# Side-chain replacements in a nanobody against ribosomal protein S16

The target was eukaryotic 40S ribosomal protein S16, a component of the small ribosomal subunit. The site was a mostly helical surface of aliphatic and tyrosine side chains, with a few polar residues among them.

Target sequence: MSAVQTFGKKKTATAVAHVTPGRGLIRLNGAPISLVEPALLRYKVYEPVLVVGSDKFANIDIRLRVKGGGHVSQLYALRQAIAKGVVAFYAKNEDAASALELKKTLIAYDRTLLVADPRRAEPKKFGGRGARARRQKSYR

Starting nanobody: QLQLVESGGGLVQAGGSMRLSCAASRNVEILAMGWHRQAPGKQRELVAKIVLEKPIYADSVKGRFTISRDNTKNTVYLQMNSLKVEDTAVYYCAAFVLETIRDYWGQGTQVTVSS

Modelled complex:
């Protein structure tokens, strides 16, 4: 079985997942992922595990690095890197049908697990009053 | 200690319906809760679960089974309609608990669908 590497992104946060055959360990910058902060949002990094099942992670190790952004954006980047990682690992080391099933399950739950969310600010409701709808320049 | 208490199960004719329930013995924060099943000679497989507040179903049961969770989030129900002989299995309740970051399993309940 061979390793895969995947990436996650949220706002300015970027995460890299290195997925290898293993024993179910998930580490961030050398430490267990269970220690990630903030604790109130720790469940976000577990969402891929919850969605596809912990048994899909039992025979892989995932080493994560994250940089940029704030704590919340980093958690979202990490969860995306993990989700992409398990799909890519199964596609390479098992079969395309298994990987497709994982992908379908993740997308049905929350597509941002596999696809970056482009939003950085809440969209305005009004389009404005003329040809070039006037908006606050920096989005208030 | 957390225990998952299952109820329901038994014998039903094909085309019939059955409802399973599973309750956690303590009020803990459960992030995912649902049902797996294991037929004789087969591997255990997911049937349905609720992750946070969203249901996930196996393809083999979509449109026939409905999973729901009560407002206390301690109890999960599986409504099984249009049952087939192929649904015969031991059904296990499972819950993933935030504080321990692990799965807990019930003892299982037999569901037998006769033709």
């Amino acid at each position: 079985m061979s390793a895969v590497q995947t990436f996650g992104k949220k706002k300015t946060a970027t995460a890299v997942a290195h997925v290898t055959p293993g024993r179910g360990l998930i580490r961030l910058n050398g430490a267990p992922i269970s220690l990630v902060e903030p604790a109130l949002l720790r469940y976000k990094v577990y969402e891929p595990v919850l969605v596809v099942g912990s048994d899909k992670f039992a025979n892989i190790d995932i080493r994560l690095r994250v940089k940029g952004g704030g704590h919340v954006s980093q958690l979202y980047a990490l969860r995306q890197a993990i989700a992409k990682g398990v799909v890519a690992f199964y596609a390479k080391n098992e079969d395309a049908a298994s990987a497709l099933e994982l992908k379908k399950t993740l997308i049905a739950y929350d597509r941002t697990l596999l696809v970056a969310d482009p939003r950085r600010a809440e969209p305005k409701k009004f389009g404005g009053r003329g040809a070039r709808a006037r908006r606050q320049k920096s989005y208030r | 200690q957390l225990q998952l208490v299952e109820s329901g199960g038994g014998l039903v004719q094909a085309g019939g319906s059955m409802r399973l329930s599973c309750a956690a013995s303590r009020n803990v924060e459960i992030l995912a809760m649902g049902w797996h099943r294991q037929a004789p000679g087969k591997q255990r497989e997911l049937v349905a679960k609720i992750v946070l507040e969203k249901p996930i179903y196996a393809d083999s049961v979509k449109g026939r089974f409905t999973i729901s969770r009560d407002n206390t989030k301690n109890t999960v129900y599986l409504q099984m309609n249009s049952l087939k002989v192929e649904d015969t299995a031991v059904y296990y309740c499972a819950a993933f608990v935030l504080e321990t970051i692990r799965d807990y399993w019930g003892q299982g309940t037999q569901v037998t669908v006769s033709s």

The site comprised target Arg42, Tyr43, Tyr46, Glu47, the stretch from Leu50 to Ser54, Thr105 and Tyr109. Numbering is sequential along each chain and follows no antibody scheme. All structures and outcomes described here were predicted by a model, and none was tested in the laboratory. A script made each candidate from the current lead, initially the starting nanobody.

## CDR2 against the target helices

The first candidate, Val51Asp in CDR2, underperformed the starting design in silico by a wide margin. The binder's valine had rested against target Leu50, Val51 and Tyr109, and with aspartate the nanobody could not be placed reliably. Burying a carboxylate among these largely nonpolar groups was probably too costly.

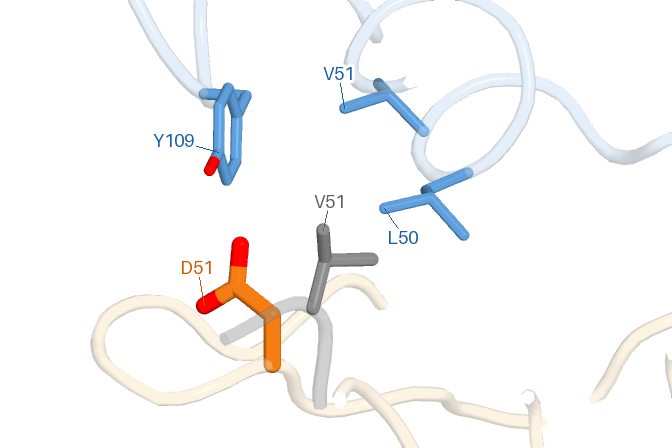
Val51Asp is laid onto the earlier pose, with the old side chain gray, the new one orange, and target Leu50, Val51 and Tyr109 blue. These views use one predicted model apiece and draw its polar contacts as dashes; only those that persist from model to model count as bonds in the text.

Leu52Lys, at the next position, left predicted affinity about the same and was not kept. Leucine had touched target Tyr43 and Glu47, whereas lysine touched only Tyr43. Its methylene chain may have stood in for leucine, but no salt bridge to Glu47 appeared.

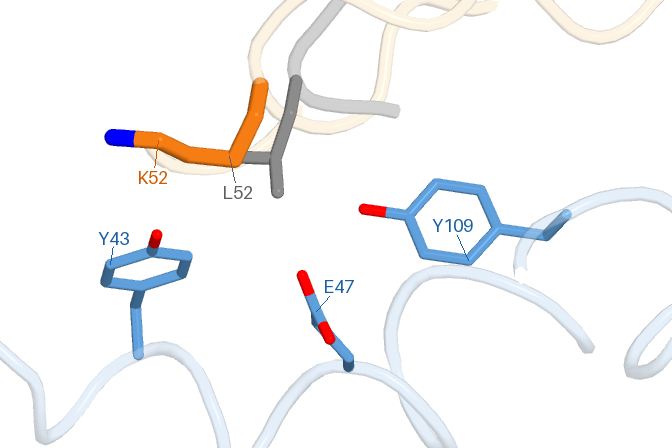
Leu52Lys is shown with target Tyr43, Glu47 and Tyr109.

## CDR3 and CDR1 around target Tyr46 and Leu50

With Leu98Ile in CDR3, predicted affinity rose, and this candidate became the current lead. Leucine had made no consistent contact, while isoleucine lay against target Tyr46. Because the two are isomers, the gain probably came from shape, with branching nearer the backbone presenting nonpolar surface to the ring.

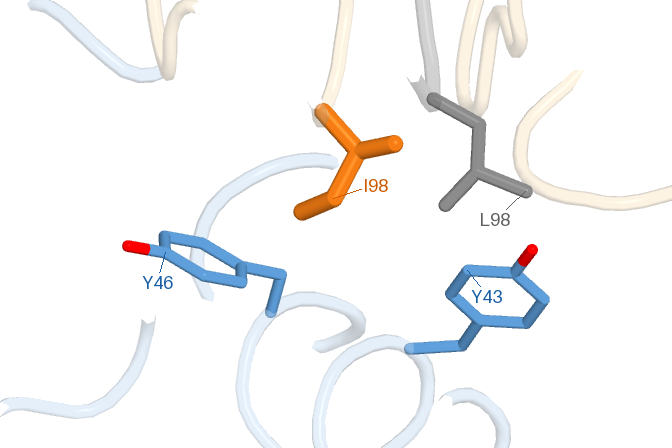
Leu98Ile is shown beside target Tyr43 and Tyr46.

The CDR1 replacement Ala32Met underperformed the current lead in silico. Alanine had packed against target Leu50, but methionine only grazed it. The longer chain apparently found no snug fit in this background.

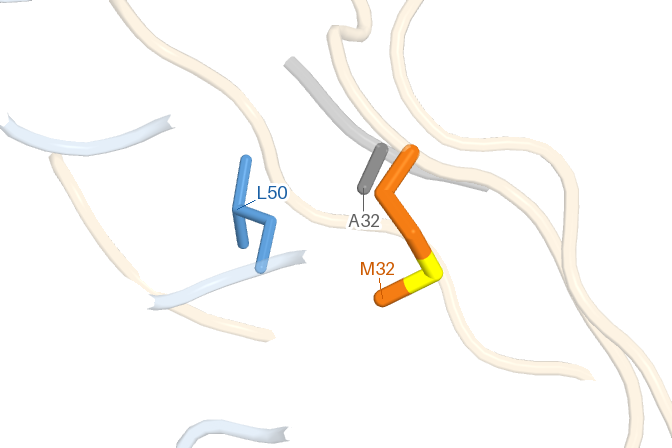
Ala32Met is shown next to target Leu50.

Predicted affinity was higher with Ile101Ala in CDR3, which was carried forward. Isoleucine had leaned on target Tyr46, which alanine only brushed, and binder Val51 also lost contact with target Tyr109. The contacts therefore did not explain the improvement.

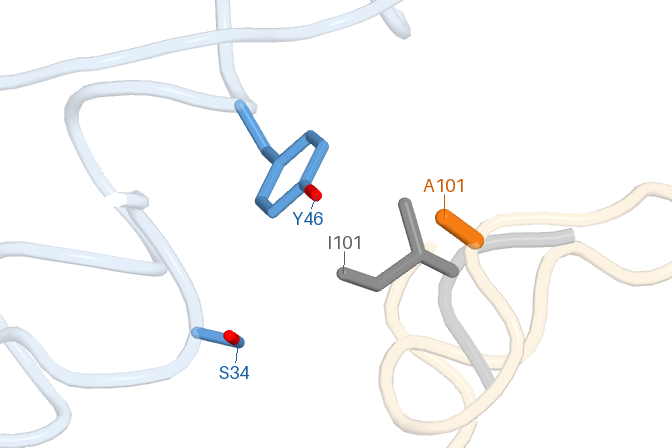
Ile101Ala is shown with target Ser34 and Tyr46.

## The surface from target Leu50 to Tyr109

Lys49Ser in CDR2 made predicted affinity fall sharply. Lysine had formed hydrogen bonds to the backbone of target Leu50 and Val51, while serine had no lasting contact with the target. Serine can also donate a hydrogen bond, but it was probably too short to span the gap.

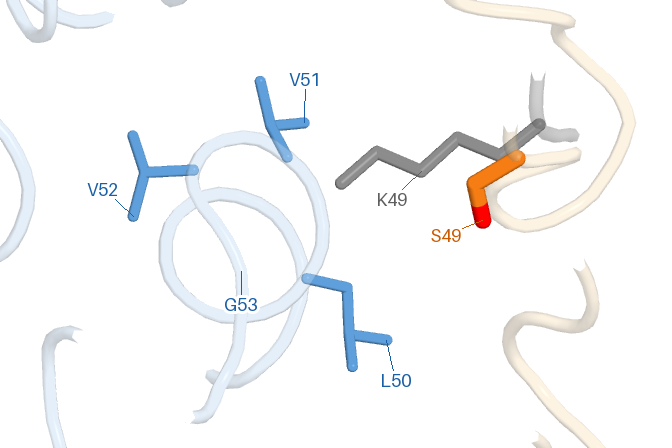
Lys49Ser is shown with target Leu50, Val51, Val52 and Gly53.

A candidate combining Ala32Met in CDR1 with Lys54Val and Ile56Phe in CDR2 outperformed the current lead in silico, and all three replacements were kept. Met32 now packed against target Leu50. Val54 stayed against target Tyr109 but lacked the lysine's hydrogen bond to that residue's backbone. Phe56 preserved the isoleucine's contacts with target Val51 and Tyr109 and also reached Thr105.

Elsewhere, binder Val51 regained target Tyr109 and binder Ala101 settled against target Tyr46. Binder Glu29 lost its hydrogen bond and packing with target Tyr43, and binder Phe96 lost contact with target Ser54. Broader nonpolar coverage near Tyr109 may have outweighed these losses, but no single replacement could be credited, and Ala32Met alone had been unfavorable earlier.

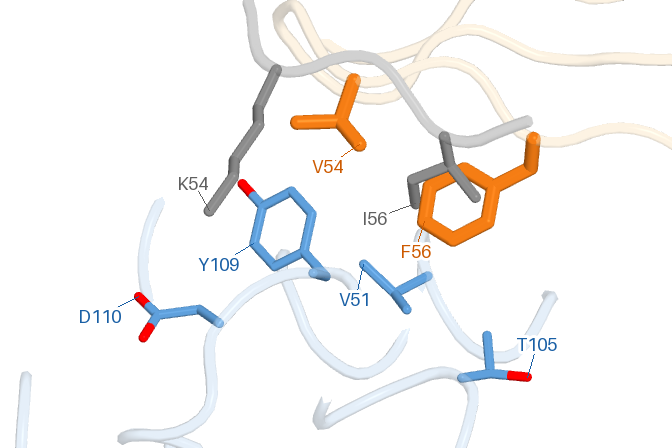
Ile56Phe and Lys54Val are shown with target Val51, Thr105, Tyr109 and Asp110.

## CDR2 and CDR3 across the target tyrosines

Together, Val51Tyr, Phe56Trp and Ile98Met gave a much lower predicted affinity. The nanobody adopted a different pose, in which its Tyr51 met target Tyr43 instead of Leu50, Val51 and Tyr109. Trp56 retained only target Tyr109. Met98 packed against target Tyr46 and made a backbone hydrogen bond to it, but lacked the contacts that Ile98 by then had with target Arg42 and Tyr43. The larger CDR2 rings may not have fitted the original arrangement.

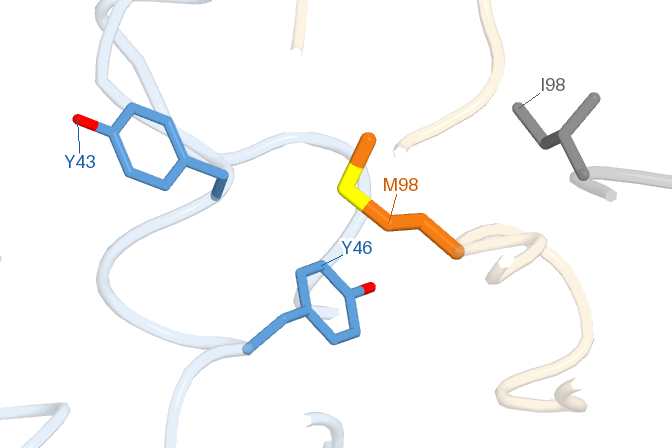
Ile98Met is shown with target Tyr43 and Tyr46, with the old binder laid onto the new pose.

The combination of Val51Leu, Leu52Val and Ile98Tyr underperformed heavily in silico. The original residues had covered much of the site, from target Arg42 and Tyr43 across to Tyr109, and the candidate yielded no dependable pose. This result alone could not show which replacement was responsible.

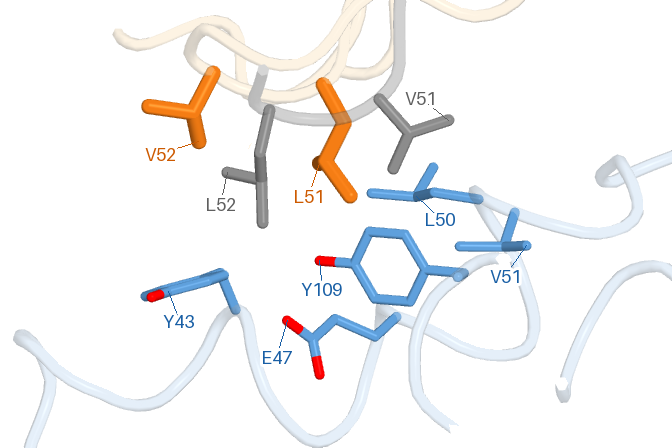
Val51Leu and Leu52Val are shown with target Tyr43, Glu47, Leu50, Val51 and Tyr109.

Predicted affinity fell steeply with Ile98Val. Isoleucine had spanned target Arg42, Tyr43 and Tyr46, but valine reached only Tyr43. Binder Leu52 also lost target Glu47, while binder Lys49 gained packing against target Val51. Valine keeps the branching of isoleucine but is one carbon smaller, suggesting that this position depended on reach as well as shape.

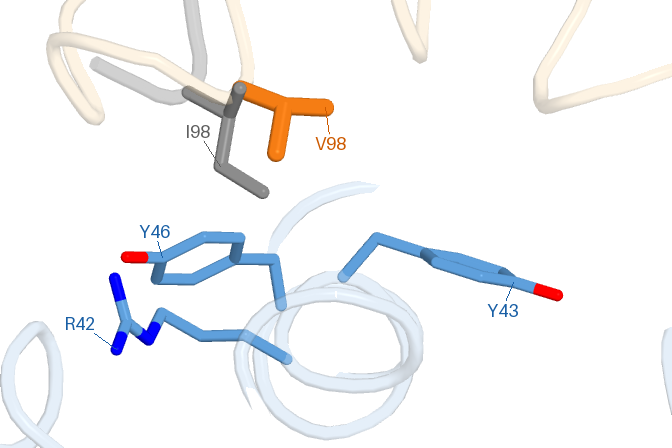
Ile98Val is shown with target Arg42, Tyr43 and Tyr46.

For Phe96Tyr in CDR3, predicted affinity was far lower than for the current lead. Phenylalanine had lain against target Tyr46 and Leu50, and the tyrosine candidate could not be positioned with confidence. The added hydroxyl may have lacked either room or a hydrogen-bonding partner.

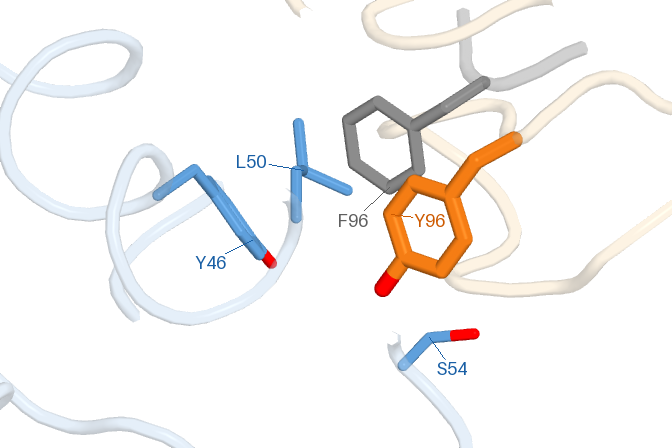
Phe96Tyr is shown with target Tyr46, Leu50 and Ser54.

Leu52Val on its own roughly matched the current lead in silico and was not adopted. Like lysine before it, valine kept the contact with target Tyr43 and gave up Glu47. Both results suggested that packing against Glu47 contributed little.

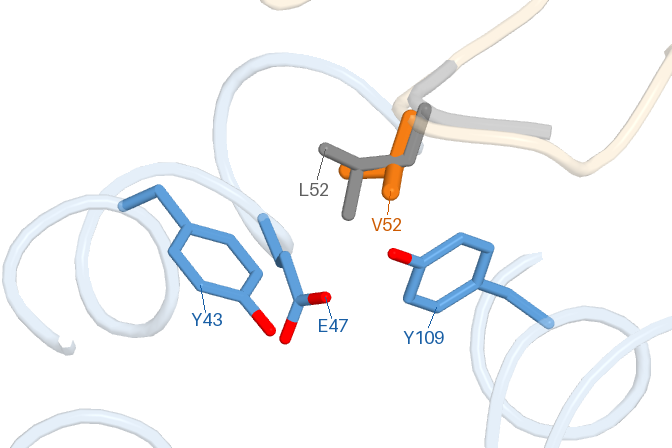
Leu52Val is shown beside target Tyr43, Glu47 and Tyr109.

Phe56Arg in CDR2 brought a large fall in predicted affinity. Arginine packed against target Thr105 and formed a hydrogen bond with it, but lost the ring's contacts with target Val51 and Tyr109. The polar interaction apparently could not make up for the nonpolar packing that both isoleucine and phenylalanine had supplied.

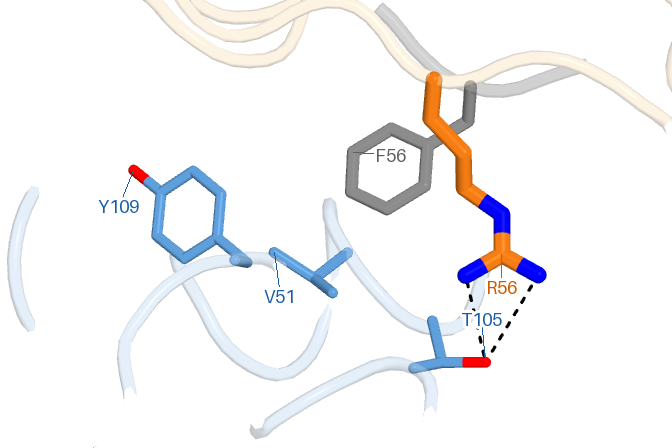
Phe56Arg is shown with target Val51, Thr105 and Tyr109.

## Aliphatic contacts around target Leu50

With Leu31Val in CDR1, predicted affinity was lower. Leucine had touched target Tyr43, Tyr46 and Leu50, whereas valine kept only Leu50, and binder Leu52 lost target Glu47. The shorter side chain probably covered the tyrosines less well.

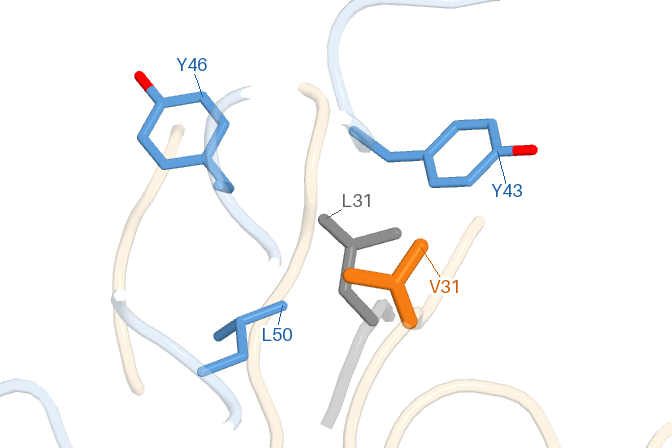
Leu31Val is shown with target Tyr43, Tyr46 and Leu50.

Val51Leu alone greatly underperformed the current lead in silico. The valine's fit against target Leu50, Val51 and Tyr109 gave way to an uncertain pose. Leucine is also nonpolar, so its extra size or different branching was the likely cause. This replacement could have been enough to explain the earlier triple candidate that contained it.

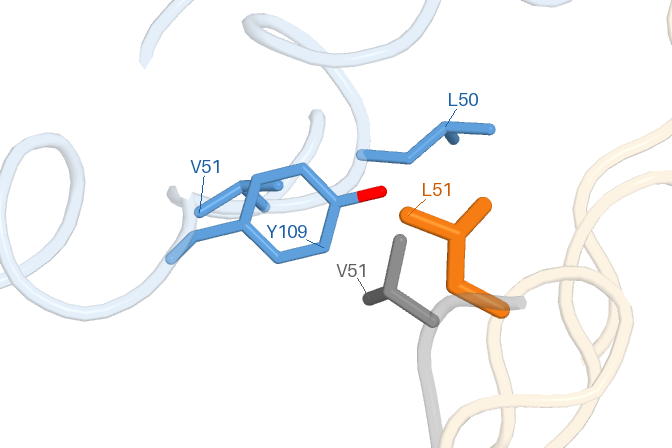
Val51Leu is shown with target Leu50, Val51 and Tyr109.

When Leu31Val, Leu52Tyr and Ala101Gly were combined, one in each CDR, predicted affinity fell a long way. Val31 touched target Tyr43 and Leu50 but not Tyr46, and Tyr52 kept target Tyr43 but not Glu47. Gly101 lost the alanine's contact with target Tyr46. Thinner coverage of Tyr46 or a more flexible CDR3 may have contributed, although the effects could not be separated.

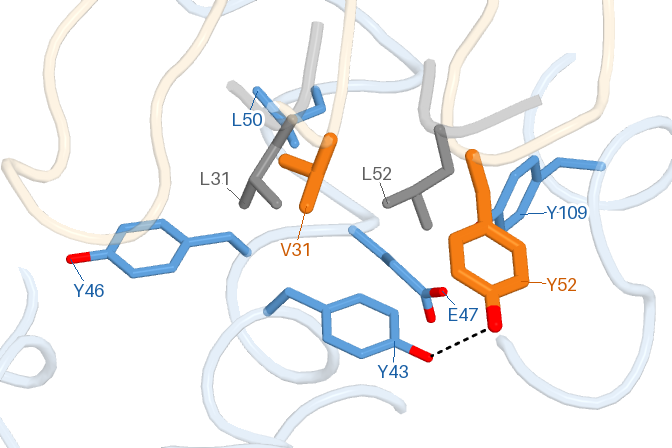
Leu31Val and Leu52Tyr are shown with target Tyr43, Tyr46, Glu47, Leu50 and Tyr109.

The Val51Gly candidate had a much lower predicted affinity. No well-defined complex emerged without the side chain that had met target Leu50, Val51 and Tyr109. Glycine probably left a gap there and may have loosened CDR2.

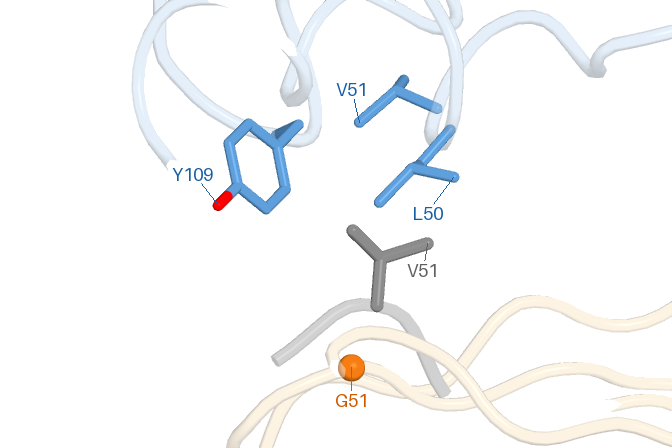
Val51Gly is laid onto the earlier pose beside target Leu50, Val51 and Tyr109.

Val51Tyr as a single replacement underperformed by a large margin in silico. The model found no trustworthy placement for it, and the ring was probably too bulky for the space that valine had filled among target Leu50, Val51 and Tyr109. This agreed with the altered pose of the earlier combination containing Tyr51.

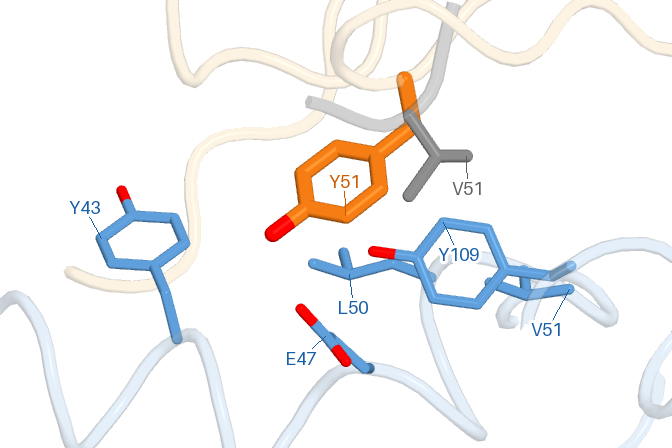
Val51Tyr is shown with target Tyr43, Glu47, Leu50, Val51 and Tyr109.

## The interface as a whole

The best design carried Ala32Met, Lys54Val, Ile56Phe, Leu98Ile and Ile101Ala. It far outperformed the starting nanobody in silico, and its interface was predicted with confidence.

Final nanobody: QLQLVESGGGLVQAGGSMRLSCAASRNVEILMMGWHRQAPGKQRELVAKIVLEVPFYADSVKGRFTISRDNTKNTVYLQMNSLKVEDTAVYYCAAFVIETARDYWGQGTQVTVSS

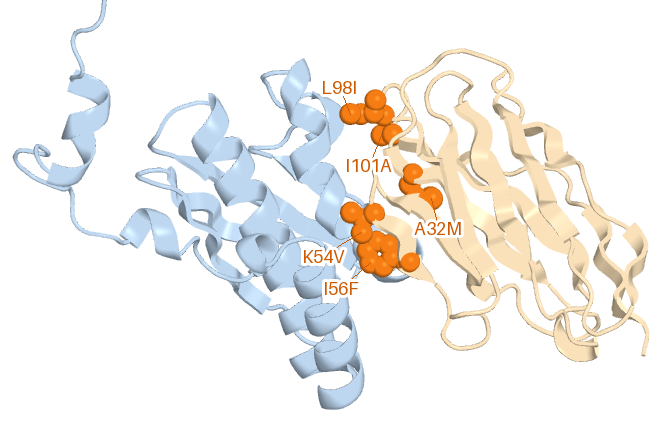
The whole final complex is shown with the target pale blue, the binder pale orange, and side chains that differ from the start as orange spheres.

The predictions favored a closely fitted nonpolar surface over target Tyr43, Tyr46, Leu50, Val51 and Tyr109. On the binder, position 51 called for the small branched side chain of valine, and position 96 for a phenyl ring without a hydroxyl. Leu31 and Ile98 supplied aliphatic side chains that reached target Tyr43 and Tyr46, while Phe56 provided a hydrophobic face toward target Val51 and Tyr109. The long hydrogen-bond donor Lys49 was favored for reaching the target backbone. Binder Asp103 formed a hydrogen bond with target Ser54 but was never varied.

Binder position 52 tolerated lysine or valine, and position 101 did better with alanine than with isoleucine. Met32 and Val54 were supported only as part of a combination. The predictions argued against aspartate, glycine, leucine or tyrosine at binder position 51, shorter side chains at 31, 49 and 98, arginine at 56 and tyrosine at 96.